Editing a minibinder against dephospho-CoA kinase

The target is dephospho-CoA kinase from a Flavobacteriales bacterium.

Target sequence: MLKIGLTGGIGSGKTTVAQVFEKLGVPVFYSDLEAKTCMQSDDVLIGQLKAIFGKGIYMDGVLQKSRLANIIFNDEKALKTINNLVHPAVQKSFEKWCANQDAYYVLKEAAIIFESGSEKGLDQVICVSAPDKIRMQRVMSRDAIKESQVLERMSQQWKQSRKIELAHFHIVNDEKQLLIPQVLEVHSLLLKQSVKIA

Starting binder sequence: KIDKKKLLNSEDGYGEFELEKIKKKIKKGEWTEEDVKLIKEIKKFAEDELENNKDLSVKEKDKLYLNIVMASHLLKIIKKQ

Backbone model:
């Protein structure tokens, strides 16, 4: 069973692409959703986060997302520390999830794949891209934030061109090119590769 | 009887809502021959629209393509049962 990464910069629409693959019958693991689950229910991770950032990031057992967001805002070291604690917990969850799948291939949808080095545990990677102007507009509208805040978030990720170069497949989500035919082509190639290995 | 009014309704994604309902039926093993007929009708409508309608936007084309892909997938699942 092939393990395929699906990534893209903030505002690229990688989750929309993941949902199309899911409608084709491809199992999809949503890493950002699982990270939130781990921070809420993984007692070891919770203990580590409290020890580093203070017990006040949890109230009555519930993660205080705004407090955590304020701690990591403009603090590159704090963001790196959280990612280094969360990433192994999510990876363990992904491996358990894969063991229960019966499919030619699965997708791991994640905002950071190359940045975290998690591509080493994957057979291939799909990169979803969109023009920077469209990405910025999408994030500003979605999160109700200013352009400067989006630029700050973008600066914490690799440049889109670098991800495209390293990925095995590239899907463009620019609202000018058809999305579904691109997904179908990648899906066909991945099915052929999965049968060829079996 | 197939309700063709739903096939022409762009607010329902040209039949995407009906395909999602049938997908749930297939998961439960509760699909019928009328469901198969409806899947084929939605697929044919989408194919005909993509071929004949020159005024479709990129977004509308993607919705029609999505229905073709979904319909084809559902028919393959049914054929294996």
């Amino acid at each position: 069973m092939l393990k395929i990464g699906l990534t893209g910069g903030i505002g690229s629409g990688k989750t929309t692409v993941a949902q199309v693959f899911e409608k084709l019958g491809v199992p999809v693991f949503y890493s950002d959703l699982e990270a939130k689950t781990c921070m809420q229910s993984d007692d070891v991770l919770i203990g580590q986060l409290k020890a580093i950032f203070g017990k006040g990031i949890y109230m009555d057992g519930v993660l205080q997302k705004s407090r955590l967001a304020n701690i990591i805002f403009n603090d590159e070291k704090a963001l790196k520390t959280i990612n280094n604690l969360v990433h192994p917990a999510v990876q363990k969850s992904f491996e358990k999830w894969c063991a229960n799948q019966d499919a030619y291939y699965v997708l791991k949808e994640a905002a950071i794949i190359f940045e975290s080095g998690s591509e080493k545990g994957l057979d291939q990677v799909i990169c979803v891209s969109a023009p920077d102007k469209i990405r910025m507009q999408r994030v500003m509208s979605r999160d109700a934030i200013k352009e400067s805040q989006v630029l700050e978030r973008m600066s914490q990720q690799w440049k889109q061109s670098r991800k495209i170069e390293l990925a095995h497949f590239h899907i463009v989500n620019d609202e000018k090119q058809l999305l579904i035919p691109q997904v179908l082509e990648v899906h066909s190639l991945l099915l052929k590769q999965s049968v060829k290995i079996a | 009887k197939i309700d063709k009014k739903k096939l022409l309704n762009s607010e329902d994604g040209y039949g995407e809502f009906e395909l999602e309902k049938i997908k749930k039926k297939i998961k439960k093993g509760e699909w019928t021959e009328e469901d198969v007929k409806l899947i084929k009708e939605i697929k044919k409508f989408a194919e005909d629209e993509l071929e004949n309608n020159k005024d479709l936007s990129v977004k509308e084309k993607d919705k029609l393509y999505l229905n073709i892909v979904m319909a084809s997938h559902l028919l393959k699942i049914i054929k294996k049962q």

All structures and binding outcomes described here are computed predictions, not laboratory measurements.

1. Problem: A mutant changes D to E at position 62 of the binder. Does it bind better or worse than the parent sequence, here the starting design? Solution: Worse; predicted binding drops, and the edit is discarded. On helix 4, D62 rests against target L178, L179 and I180 and hydrogen bonds to the backbone of the last two. E62 keeps those bonds but stops packing against I180, while binder V58 loses target L178. The charge is unchanged, so the extra length probably disturbs the fit.

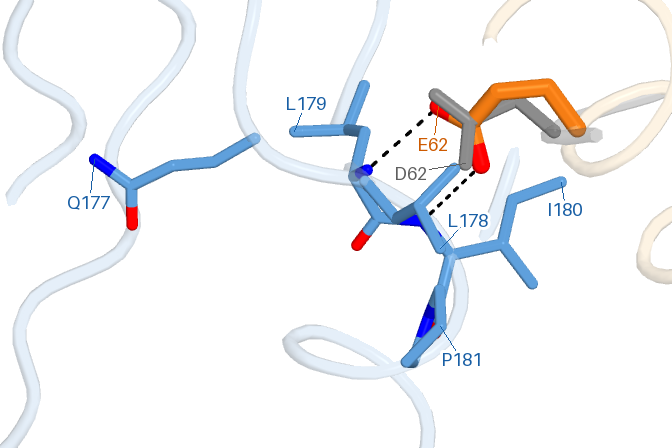
D to E at position 62, with the old side chain gray, the new one orange and target Q177 through P181 blue. Each close-up shows one of several predicted models, with close polar atoms joined by dashes; a bond that most other predictions lack is treated as absent in the text.

2. Problem: Do E to D at position 20 and K to H at position 23 tend to improve or spoil binding? Solution: They are predicted to improve it, and both enter the parent sequence. On helix 2, binder D20 preserves the salt bridge to target K23 with a shorter side chain. The binder's own K23 only grazes target E22 and K23, and H23 has no lasting contact. Less positive charge near the target lysine, or a less flexible bridge, may help, but neither edit is tested alone.

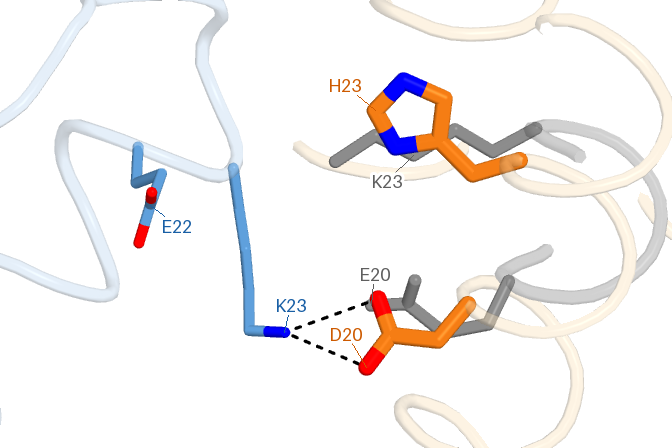
E to D at position 20 and K to H at position 23, with target E22 and K23.

3. Problem: Make a call on L to I at position 66 with M to T at position 70: keep, cut or indifferent? Solution: Cut; modelled binding worsens. Position 66, on helix 4, holds on to target I180 but trades target V20 for K23. Binder M70 lies against that lysine, which the shorter T70 hardly reaches, and binder H73 loses its hydrogen bond to the target L24 backbone. Two side chains that branch close to the backbone may seat this helix less well.

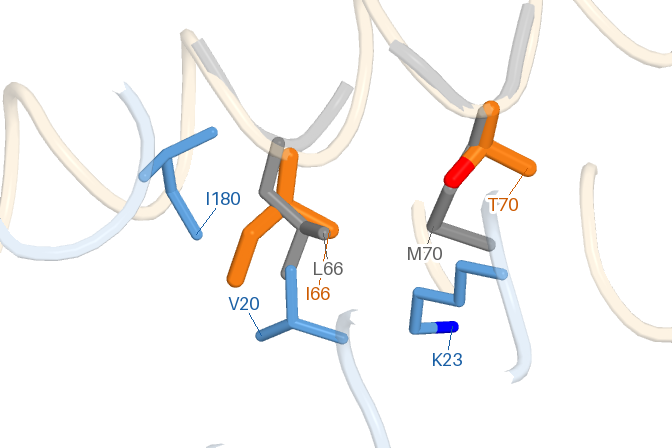
L to I at position 66 and M to T at position 70, with target V20, K23 and I180.

4. Problem: You are deciding whether to order D to N at position 62 with V to L at position 69. Does this mutant bind better or worse? Solution: Far worse in the prediction, so the parent sequence stays. There, D62 bonds to the target backbone and binder V69 touches target L24 and L184. The mutant cannot be placed reliably on the target, so no contacts reveal whether the lost charge or the added bulk matters more.

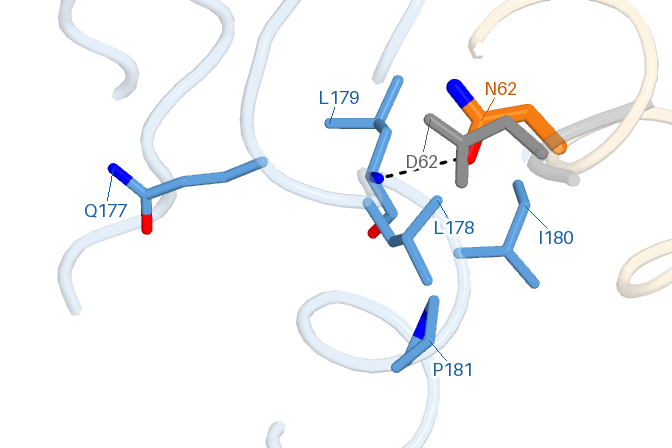
D to N at position 62, with target Q177 through P181.

5. Problem: Does D to I at position 62 tend to improve or spoil binding? Solution: It is predicted to spoil it badly and is dropped. No dependable bound arrangement emerges. An isoleucine side chain cannot accept hydrogen bonds from the backbone of target L179 and I180 as aspartate does, so the edit probably removes a polar anchor.

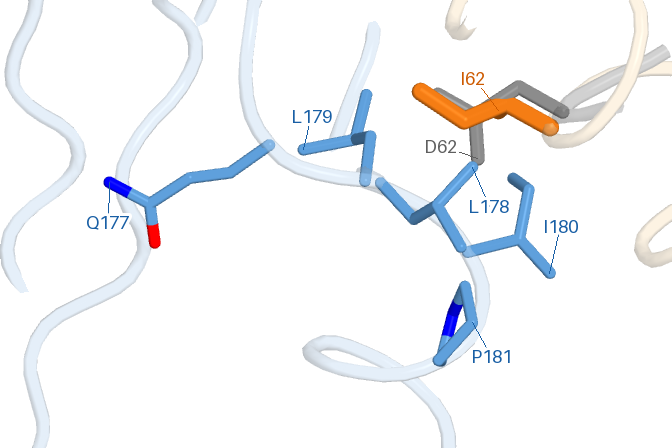
D to I at position 62, overlaid on the parent sequence's pose, with target Q177 through P181.

6. Problem: What is your call on V to A at position 69: keep, cut or indifferent? Solution: Keep; computed binding improves greatly, and A69 joins the parent sequence. On helix 4, V69 touches target L24 and L184, whereas A69 touches only L184. Losing a contact does not itself explain the gain. Possibly the smaller side chain lets the helix settle more comfortably against these leucines, and alanine also favors helix formation more than valine does.

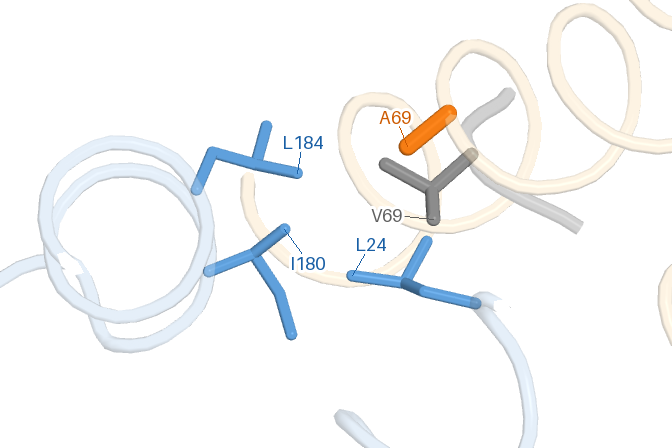
V to A at position 69, with target L24, I180 and L184.

7. Problem: A mutant carries K to E at position 5 and V to I at position 58. Does it bind better or worse than the parent sequence? Solution: Neither; predicted binding is about the same, and the edits are not retained. Position 5, on helix 1, makes no persistent target contact with either charge. On helix 4, I58 meets target K176 and L178 just as V58 does, so its extra carbon seems to add little.

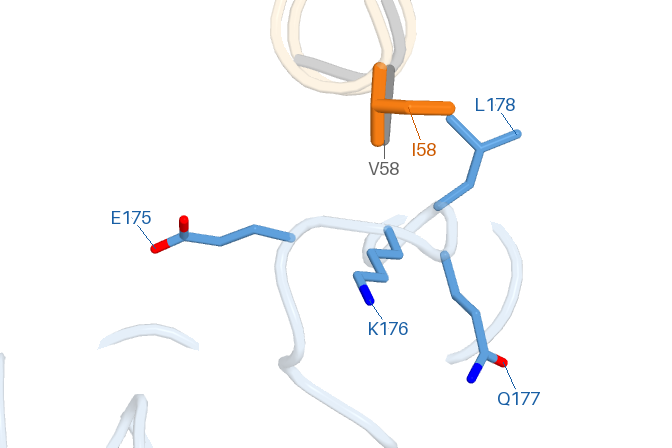
V to I at position 58, with target E175 through L178.

8. Problem: Would I to V at position 26 tend to improve or spoil binding? Solution: It seems to do neither in the model, so I26 stays. Neither residue at this helix 2 position engages the target consistently, which probably explains why a small hydrophobic trim goes unnoticed.

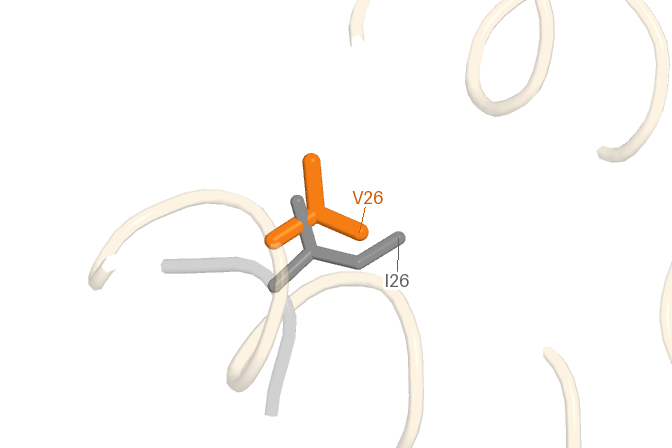
I to V at position 26, with no target residue near enough to draw.

9. Problem: Keep, cut or indifferent: D to N at position 20 with D to R at position 62? Solution: Cut; predicted binding worsens sharply, leaving no trustworthy model of the complex. Neutral N20 cannot replace the salt bridge from binder D20 to target K23. Arginine is long, positive and a hydrogen bond donor, an unlikely substitute for D62 at the backbone of target L179 and I180. Either edit, or both, could be responsible.

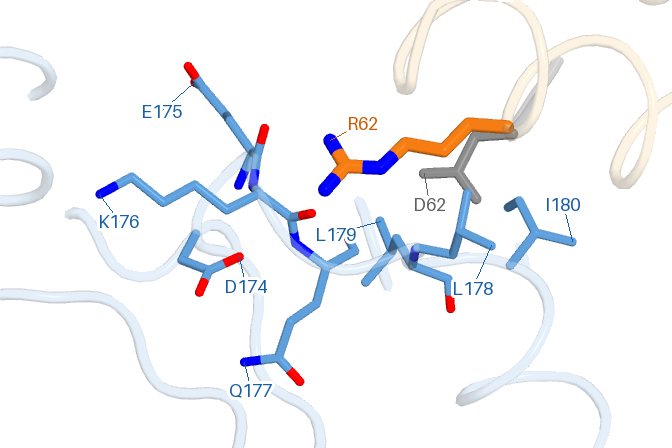
D to R at position 62, overlaid on the parent sequence's pose, with target D174 through I180.

10. Problem: You could order E to R at position 16 with A to K at position 69. Does this mutant bind better or worse? Solution: Far worse; expected binding falls, and both edits are discarded. In the parent sequence, E16 on helix 2 forms a salt bridge with target K23, and A69 sits against target L184. The mutant's placement is uncertain, but R16 could repel the target lysine, and K69 could force a long, charged side chain into a hydrophobic spot.

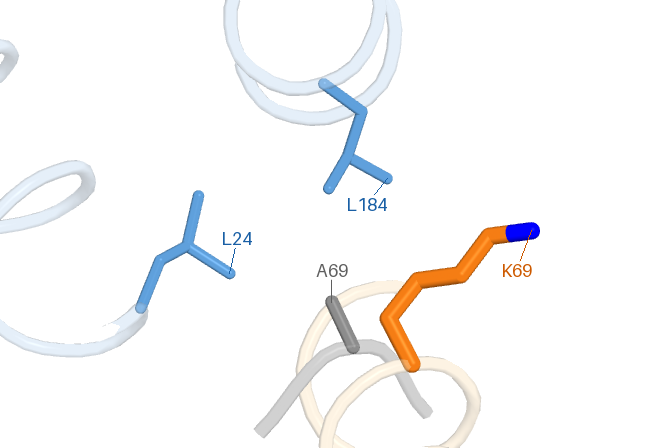
A to K at position 69, with target L24 and L184.

11. Problem: Do E to L at position 16 and D to N at position 62 tend to improve or spoil binding? Solution: They are predicted to spoil it, so neither is kept. Binder L16 touches target K23 without the former salt bridge. N62 retains the packing and backbone hydrogen bonds of D62, although binder V58 loses target L178. Removing either negative charge may be costly. Because asparagine can be accommodated here, L69 may have contributed to the larger drop in mutant 4.

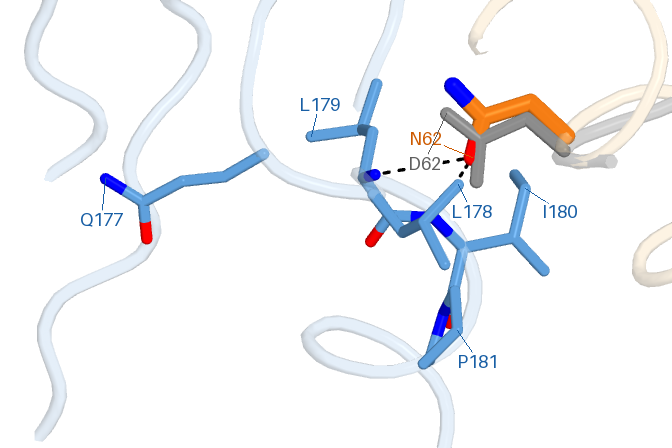
D to N at position 62, with target Q177 through P181.

12. Problem: Make a call on Y to K at position 65 with M to L at position 70: keep, cut or indifferent? Solution: Cut; modelled binding worsens greatly. On helix 4 of the parent sequence, Y65 covers target I180 and P181, and M70 lies against target K23. The mutant has no reliable docked structure to compare. Replacing an aromatic ring with a charge over that nonpolar patch is a plausible cause, but L70 may share the blame.

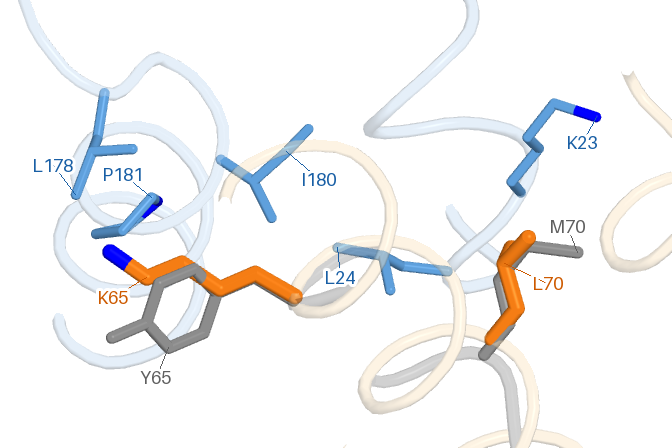
Y to K at position 65 and M to L at position 70, overlaid on the parent sequence's pose, with target K23, L24, L178, I180 and P181.

13. Problem: A mutant combines L to I at position 38 with H to Y at position 73. Does it bind better or worse? Solution: Better; predicted binding improves, and both edits enter the parent sequence. Position 38, on helix 3, has no sustained target contact before or after. On helix 4, Y73 rests on target L24 and G25 as H73 does, but lacks its hydrogen bond to the L24 backbone. Tyrosine's ring may match this surface better, though an indirect effect of I38 cannot be excluded.

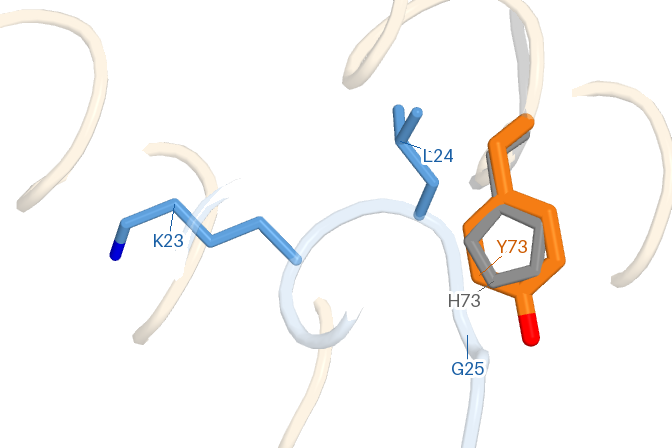
H to Y at position 73, with target K23, L24 and G25.

14. Problem: Would K to W at position 61 and Y to W at position 73 tend to improve or spoil binding? Solution: They are predicted to spoil it severely and are dropped. Binder position 61 still touches target L178, and position 73 still touches target L24 and G25, so the contacts do not explain the loss. Tryptophan may be too bulky at one or both of these helix 4 sites.

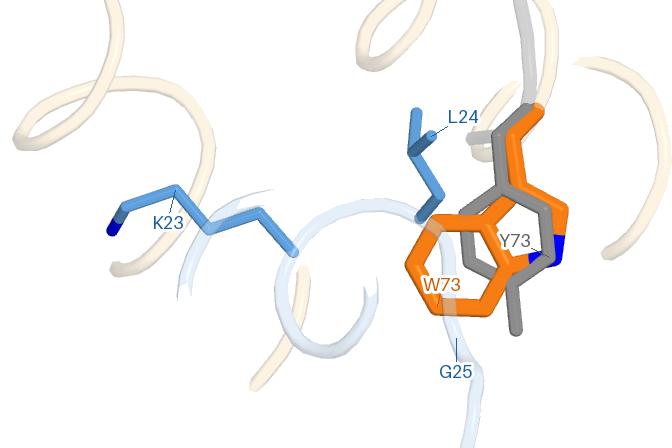
Y to W at position 73, with target K23, L24 and G25.

15. Problem: Keep, cut or indifferent: L to Q at position 66 with A to R at position 69? Solution: Cut; computed binding falls steeply, with no convincing placement on the target. In the parent sequence, L66 and A69 meet target I180 and L184, respectively. Polar glutamine and large, charged arginine probably suit these hydrophobic partners poorly, although their effects cannot be separated.

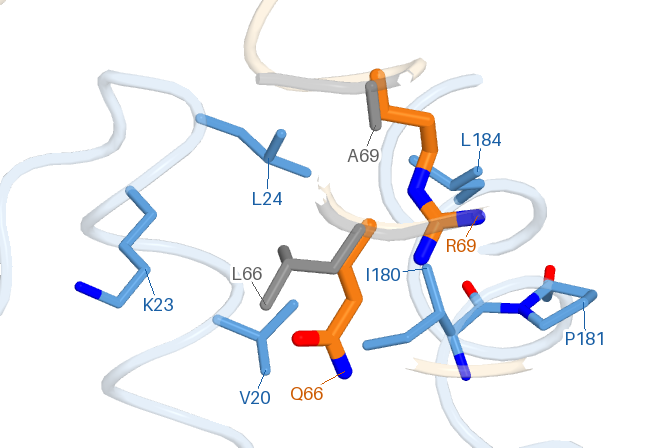
L to Q at position 66 and A to R at position 69, overlaid on the parent sequence's pose, with target V20, K23, L24, I180, P181 and L184.

The best design overall is mutant 13, which is predicted to bind far better than the start. It carries E to D at position 20, K to H at position 23, L to I at position 38, V to A at position 69 and H to Y at position 73.

Final binder sequence: KIDKKKLLNSEDGYGEFELDKIHKKIKKGEWTEEDVKIIKEIKKFAEDELENNKDLSVKEKDKLYLNIAMASYLLKIIKKQ

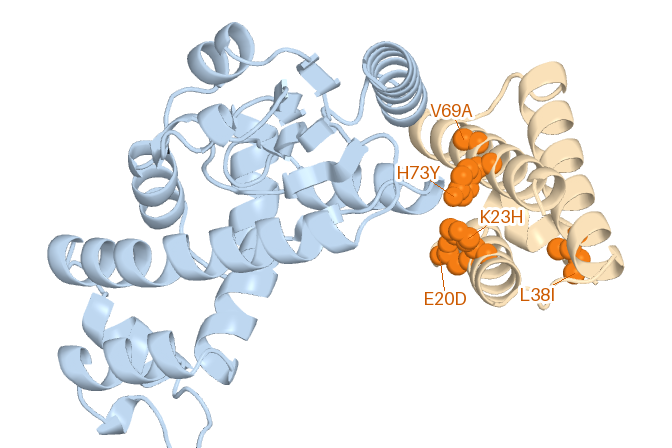
The final complex, with the target pale blue, the binder pale orange and side chains that differ from the start as orange spheres.

The predictions favor a binder whose helix 4 combines a short polar anchor with a well-fitted nonpolar face. Aspartate is preferred at position 62, where it bonds to the backbone of target L179 and I180. Binder V58 and K61 meet target L178, aromatic Y65 covers target I180 and P181, and hydrophobic L66 also meets I180. Position 69 favors a small alanine against target L184, the only gain traced to a single edit.

Around target K23, the predictions favor an acidic residue at binder position 20, with flexible M70 alongside the lysine and Y73 over target L24 and G25. They disfavor glutamate and especially isoleucine at binder position 62. On the less direct evidence of paired edits, they also disfavor removing the acids that face target K23, putting polar or charged residues at binder positions 65, 66 and 69 in place of their packing side chains, and placing tryptophans at positions 61 and 73.